The target was the clostridial arsenic resistance transcriptional regulator ArsR1: MDRLQELFKILADETRLRILLLLYRKELCVCEISNILQVSQPKVSRHLAKLRDLGYVRDERQGQWIFYHLRIDNQLSKEILEKIISHIQEYPAALKDLERLSEMEKNKRLCERKNL

The starting binder was an antibody Fv: VH: EVQLLESGGGLVQPGGSLRLSCAASGFTFDGGNQSWVRQAPGKGLEWVSSIGGSGGSTYYADSVKGRFTISRDNSKNTLYLQMNSLRAEDTAVYYCARDTDSGSYFLLTMAVWGQGTTVTVSS VL: QAVLTQPASLSASPGASASLTCTLRSGINVNGHDIYWYQQKPGSPPQYLLRYFLDLLKQQGSGVPSRFSGSKDASANAGILLISGLQSEDEADYYCMISHFSSIVFGGGTKLTVL

The two are predicted to dock like this:
């Protein structure tokens, strides 16, 4: 029951929920998340640190950039996120986040990944 | 032009091991996801394993988990699949695939495919 | 229960349209997934065609003609690949694919015959 309550506390914060919905689609660095959500990098970093400490995301270093991806082991948590995504058109703010991610991909505004 | 070339296939007995390689010819940008997909004779496509663009995330189909290990060496532009404890049902053409453009940081595009390398597991 | 179900075959005439379906298993909502489509001709590796999530969140593969398009039928819980203006070179096997949690799943494929 404690892990179930933890999940709902995580999802109750609007910024953390939006971060999780972005990372459901793509691994991203702090600057990309900050840009898409229009939330300061320090605030995004604090939420990511909490998500990482609780085992919902992992970070990977690649050159000078740190990329975050989902690492959720719990099946119920995965199903809840998928259910939210399946109704994304009912949530304009979340839909705008995904549209901005798509725009950034097309315009190559994502953080540069250098591995020469 | 980016091209992918698989190698390392062959005939092996059940319980044996093989290591597949997928070399990129030409220049490739790191950060794209890479995958192995197999196709048994006369059958459909089956995803085997993927490795994330950051290099640290690995994923496996249940049918191969614990027996196969995906890895990449970005300095050599090479993807690997170590296959252990091979079974007859692992017999297939093994393809490597990856995304080639910067708008394809998405894990699943599989925009470029190699020609495949054949693995036959038989007594 | 297969995660993705595709009809084994479909026939259509040159110049007509073909609508290929990819039905998700009960309990997996099509609206929550990007639906990816691949074409494979005999003796060749697959080629990426397109992905579809929503009209505003879709991608056409490089060099793929606009007569290939994706959509969803939510009432049937299915992804749809529409091929209009069918040509003889469209005769091929077509696979749908989704990411479902940490796994990638292909459908069984549909053999399209252009008569």
């Amino acid at each position: 029951m404690d892990r179930l309550q933890e999940l709902f506390k995580i999802l109750a914060d609007e910024t953390r929920l939006r971060i999780l919905l972005l990372l459901y689609r793509k691994e991203l660095c702090v600057c990309e998340i900050s840009n898409i959500l229009q939330v300061s990098q320090p605030k995004v970093s604090r939420h990511l640190a909490k998500l990482r400490d609780l085992g919902y995301v992992r970070d990977e270093r690649q050159g000078q950039w740190i990329f975050y991806h989902l690492r959720i082991d719990n099946q119920l948590s995965k199903e809840i996120l998928e259910k939210i995504i399946s109704h994304i058109q009912e949530y304009p703010a979340a839909l705008k986040d995904l549209e901005r991610l798509s725009e950034m991909e097309k315009n190559k505004r994502l953080c540069e990944r250098k591995n020469l | 032009e980016v091209q992918l070339l698989e190698s390392g296939g062959g005939l092996v007995q059940p319980g044996g091991s093989l290591r597949l390689s997928c070399a990129a010819s030409g220049f490739t940008f790191d950060g794209g996801n890479q995958s192995w997909v197999r196709q048994a004779p006369g059958k459909g496509l089956e995803w085997v394993s993927s490795i994330g663009g950051s290099g640290g995330s690995t994923y496996y189909a249940d049918s191969v988990k614990g027996r196969f290990t995906i890895s990449r060496d970005n300095s050599k532009n090479t993807l690997y699949l170590q296959m252990n404890s091979l079974r007859a049902e692992d017999t297939a053409v093994y393809y490597c695939a990856r995304d080639t453009d910067s708008g394809s940081y998405f894990l699943l595009t599989m925009a470029v495919w190699g020609q495949g390398t054949t693995v036959t597991v038989s007594s | 229960q297969a995660v993705l179900t595709q009809p084994a075959s479909l026939s259509a005439s040159p110049g007509a349209s073909a609508s290929l379906t990819c039905t998700l298993r009960s309990g997996i909502n099509v609206n929550g997934h990007d639906i990816y489509w691949y074409q494979q001709k005999p003796g060749s590796p697959p080629q990426y065609l397109l992905r579809y999530f929503l009209d505003l969140l879709k991608q056409q593969g490089s060099g793929v003609p606009s007569r290939f398009s994706g959509s969803k039928d939510a009432s049937a819980n299915a992804g749809i690949l529409l091929i209009s203006g069918l040509q003889s070179e469209d005769e091929a096997d077509y696979y749908c694919m989704i990411s479902h949690f940490s796994s990638i799943v292909f459908g069984g494929g549909t053999k399209l015959t252009v008569l």

The site joined a helical surface, where nonpolar I85, I88 and L98 lay among charged residues such as R25, K78 and E82, to the K26–E27 loop and strands bearing E60, F67 and H69. Target residues appear without a prefix, while H: and L: mark the antibody's heavy and light chains, each numbered sequentially. All structures and outcomes were computed, with no measurements behind them.

Per the model, H:F106W probably left recognition of the target intact. In CDR-H3, phenylalanine had grazed R25 and K26, and tryptophan merely grazed K26 and E27, so the larger ring apparently added little. The starting design remained the reference, the best so far.

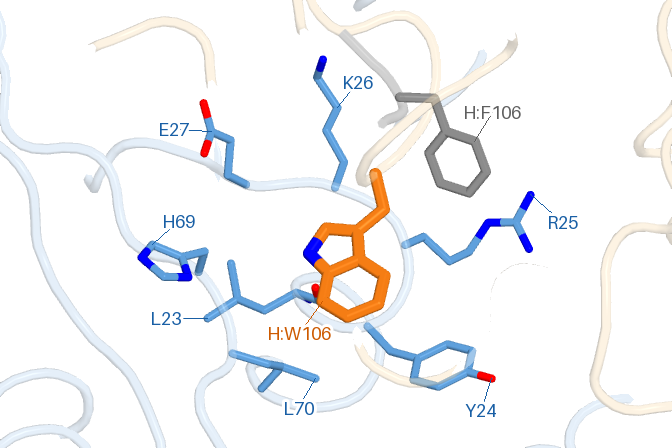
H:F106W near Y24, R25, K26 and E27, with the old side chain gray, the new one orange and target residues blue. Each close-up shows one of several predicted models, with close polar atoms joined by dashes; the text counts only contacts that most of the models share.

The L:G32Q variant was expected to bind about as well as the reference. The CDR-L1 glycine had scarcely met the target, whereas glutamine hydrogen-bonded to K83 and H87 and rested against S86. However, the pose shifted and L:F53 left I85, perhaps offsetting these gains. Glycine stayed.

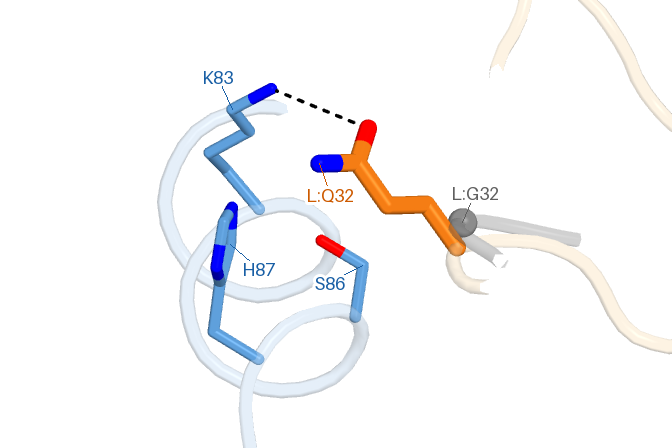
L:G32Q with K83, S86 and H87, the old binder superposed on the new pose.

The next mutation modeled was L:F53E, and it appeared to impair binding. The CDR-L2 phenylalanine had lain against I85 and I88, nonpolar side chains ill suited to a carboxylate. That mismatch was a plausible cause, although the mutant could not be placed reliably on the target. It was set aside.

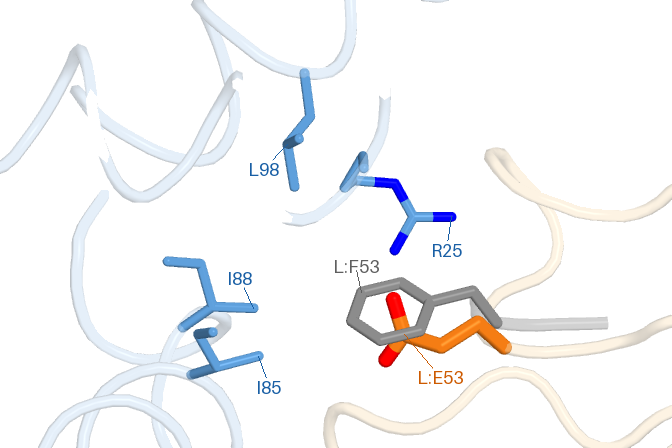
L:F53E with R25, I85, I88 and L98.

According to the model, H:N33Y probably enhanced recognition. In CDR-H1, asparagine had hardly reached E27, while the longer tyrosine packed against it. The pose also moved, adding hydrogen bonds involving backbone atoms between L:N29 and E82 and between L:N31 and Q89, so part of the benefit may have been indirect. This design became the reference.

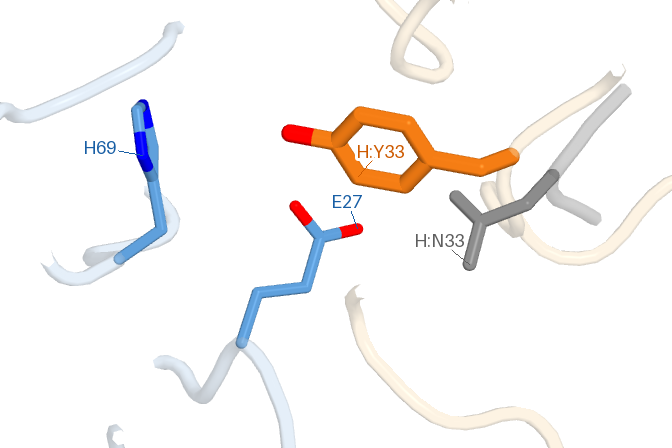
H:N33Y with E27 and H69.

The variant combining H:G103N and H:F106Y was predicted to match the reference in binding. Position 103 of CDR-H3 traded a marginal contact with E105 for one with K114. The tyrosine replaced packing against K26 with a backbone hydrogen bond to it and leaned on E105, while L:F53 lost I88. The exchanges seemed to balance, and neither mutation was kept.

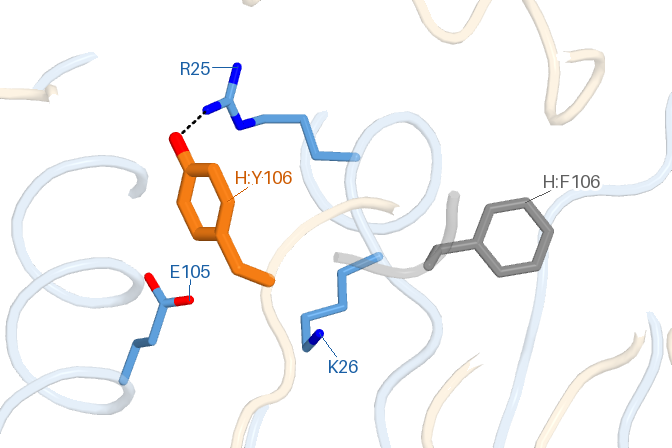
H:F106Y with R25, K26 and E105, the old binder superposed on the new pose.

Modeled together, H:S104E and L:R51Y appeared to impair binding severely. The framework arginine had formed a salt bridge with E105 in the reference, whereas tyrosine only brushed R25. In CDR-H3, glutamate replaced a neutral serine at the edge of that same E105. Removing a favorable charge and adding a repulsive one could both have hurt, but their effects were not separated. Both were dropped.

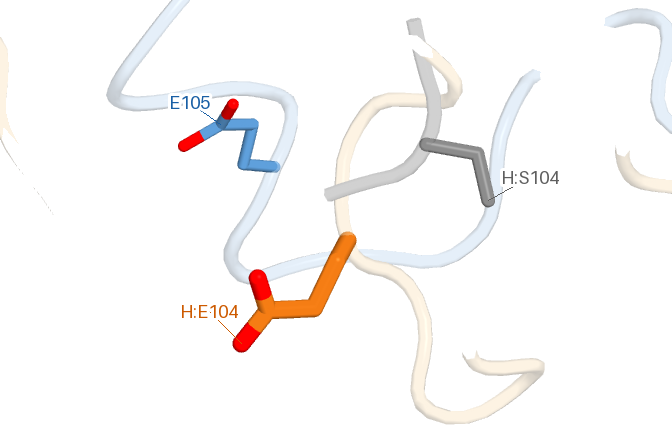
H:S104E with E105, the old binder superposed on the new pose.

By the model's estimate, H:G103D probably weakened recognition greatly. Glycine had lightly touched E105; aspartate found no stable partner, and light-chain contacts with Y24, Q89 and L98 disappeared. Since the similarly sized asparagine had been tolerated alongside H:F106Y, negative charge near E105 was a likelier cause than bulk. The reference stood.

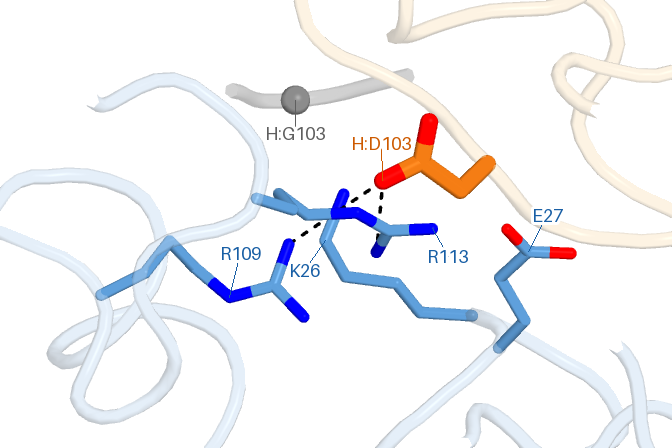
H:G103D with K26, E27, R109 and R113, the old binder superposed on the new pose.

The H:S102R variant was predicted to bind more tightly than the reference. Serine had rested against E105 and K108. In a shifted pose, arginine formed a salt bridge with E32, packed against F67, and hydrogen-bonded to the E27 backbone and, through its own backbone, to K26. Its CDR-H3 neighbors joined in, H:D101 pairing with K26 and H:G103 bonding backbone to backbone with E27. This anchoring apparently outweighed the loss of several CDR-L1 contacts, and the design became the reference.

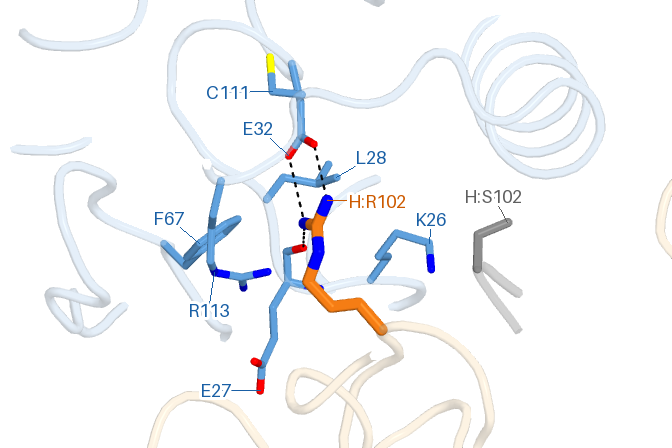
H:S102R with K26, E27, E32 and F67, the old binder superposed on the new pose.

When H:G55K and H:L107Q were modeled jointly, they appeared to reduce binding. The CDR-H2 glycine had skimmed E60, but lysine made no lasting contact despite its complementary charge. In CDR-H3, leucine had packed against R25, which glutamine only grazed, and H:G103 and H:S104 lost hydrogen bonds to the target backbone. A loosened CDR-H3 was a reasonable explanation, though neither mutation was tested alone. The pair was discarded.

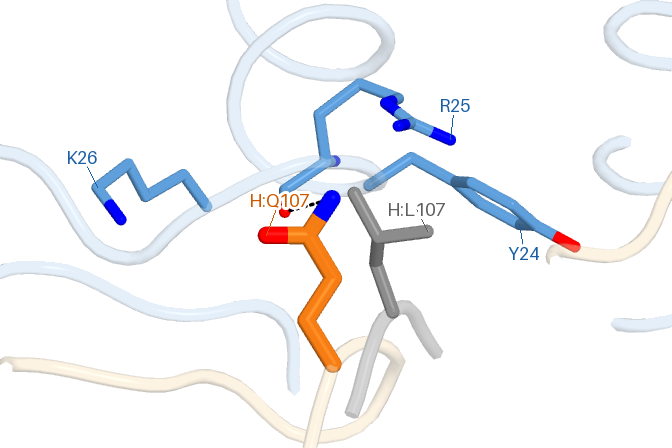
H:L107Q with Y24, R25 and K26.

Per the model, H:Y105P with L:S102E probably improved recognition. The CDR-H3 tyrosine had lacked a steady partner, and proline just reached H69 and L70. In CDR-L3, glutamate turned serine's hydrogen bond with K78 into a salt bridge, while neighboring L:F101 gained packing against Q75 and E82. The charge pair offered the more evident explanation, but the result belonged to both mutations, which entered the reference together.

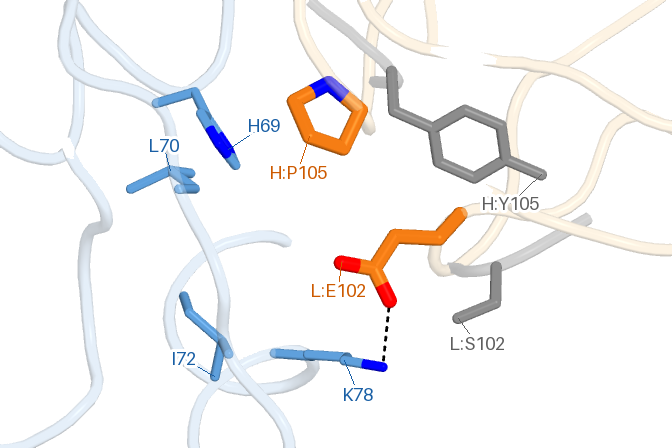
L:S102E and H:Y105P with H69, L70, I72 and K78.

The design carrying H:S57K and L:L57N was expected to bind about as tightly as the reference. In CDR-H2, lysine exchanged serine's hydrogen bonds to E60 and H69 for salt bridges with E27 and E60. In CDR-L2, asparagine replaced leucine's packing against L98 with hydrogen bonds to R25 and the L98 backbone. Polar groups must shed water to pair, and that cost, with contacts lost by H:S54 and H:R102, may have canceled the gains. Neither was retained.

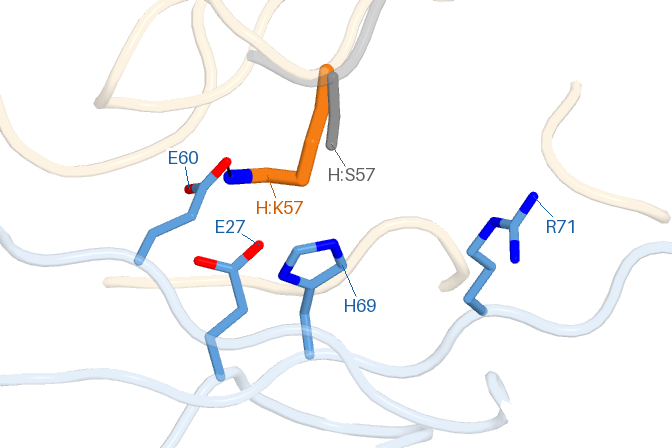
H:S57K with E27, E60, H69 and R71.

Another modeled design combined L:H33K and L:S99N, and it appeared to enhance binding. The CDR-L1 histidine had hydrogen-bonded to E82 and packed against it; lysine kept the packing and formed a salt bridge. Position 99 in CDR-L3 made no consistent target contact as either residue. Better charge matching at E82 was thus the likelier cause, although an indirect effect of asparagine could not be excluded. Both passed into the reference.

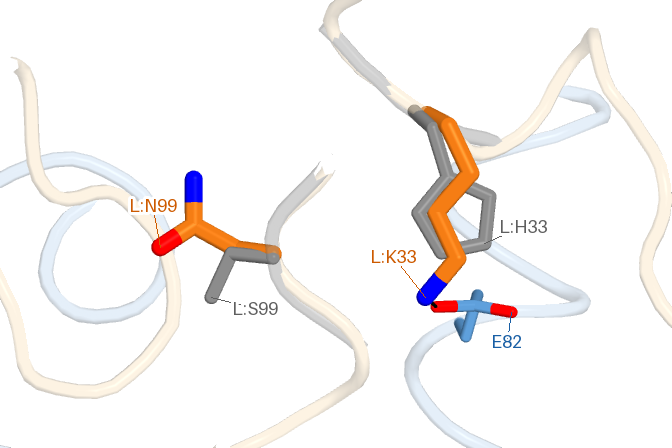
L:H33K and L:S99N with E82.

In the model, H:F106E probably impaired recognition. By this stage the phenylalanine had settled against Y24, L70 and K78. Glutamate held only Y24 and formed no salt bridge with K78. Together with the tolerance of tryptophan and tyrosine in earlier poses, this suggested a preference for an aromatic ring. Phenylalanine was kept.

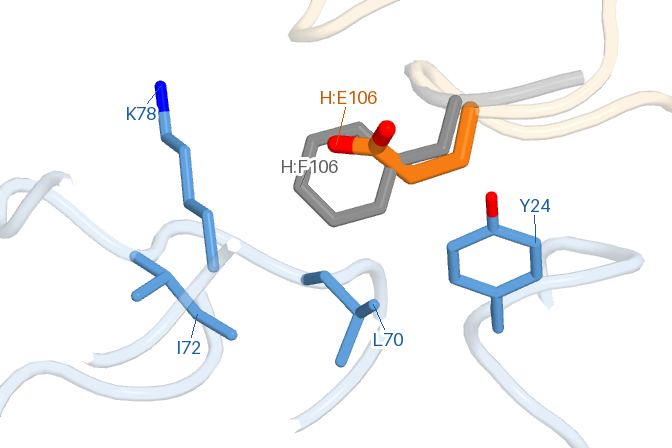
H:F106E with Y24, L70, I72 and K78.

The H:P105V variant was predicted to bind about as well as the reference. Proline had by now come to rest on H69, whereas valine made no persistent contact. H:S57 lost its hydrogen bonds, but H:R102 gained others with E27 and Q62, possibly in compensation. The reference was unchanged.

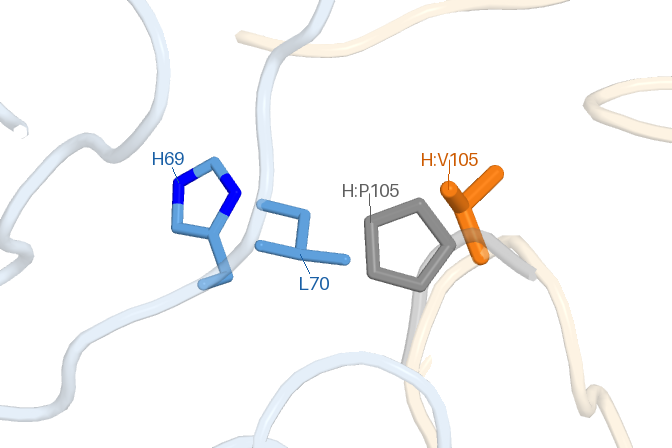
H:P105V with H69 and L70.

The best design overall carried H:N33Y, H:S102R, H:Y105P, L:H33K, L:S99N and L:S102E. Its interface was modeled with confidence, and it was predicted to bind far better than the start.

Its sequence was: VH: EVQLLESGGGLVQPGGSLRLSCAASGFTFDGGYQSWVRQAPGKGLEWVSSIGGSGGSTYYADSVKGRFTISRDNSKNTLYLQMNSLRAEDTAVYYCARDTDRGSPFLLTMAVWGQGTTVTVSS VL: QAVLTQPASLSASPGASASLTCTLRSGINVNGKDIYWYQQKPGSPPQYLLRYFLDLLKQQGSGVPSRFSGSKDASANAGILLISGLQSEDEADYYCMINHFESIVFGGGTKLTVL

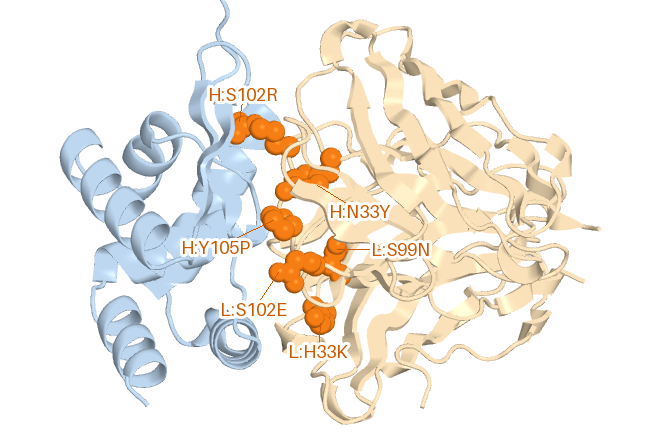
The final complex, with the target pale blue, the binder pale orange and side chains that differ from the start as orange spheres.

The predictions favored a binder that gripped the Y24–E27 segment with CDR-H3 and answered the target's charges at specific points: H:R102 at E32, H:D101 at K26, L:D34 at R25, L:K33 at E82 and L:E102 at K78. Of these, only the arginine was tested on its own. They also favored tyrosine at H:33, an aromatic ring at H:106 against Y24 and L70, and nonpolar side chains at L:53 against I85 and I88 and, less certainly, at H:107 against R25. They disfavored acidic residues in place of L:F53, H:F106 or H:G103, as well as the pairing of H:S104E with L:R51Y. Extra polar contacts at L:32, H:57 and L:57, which came at the expense of existing contacts, brought no predicted advantage.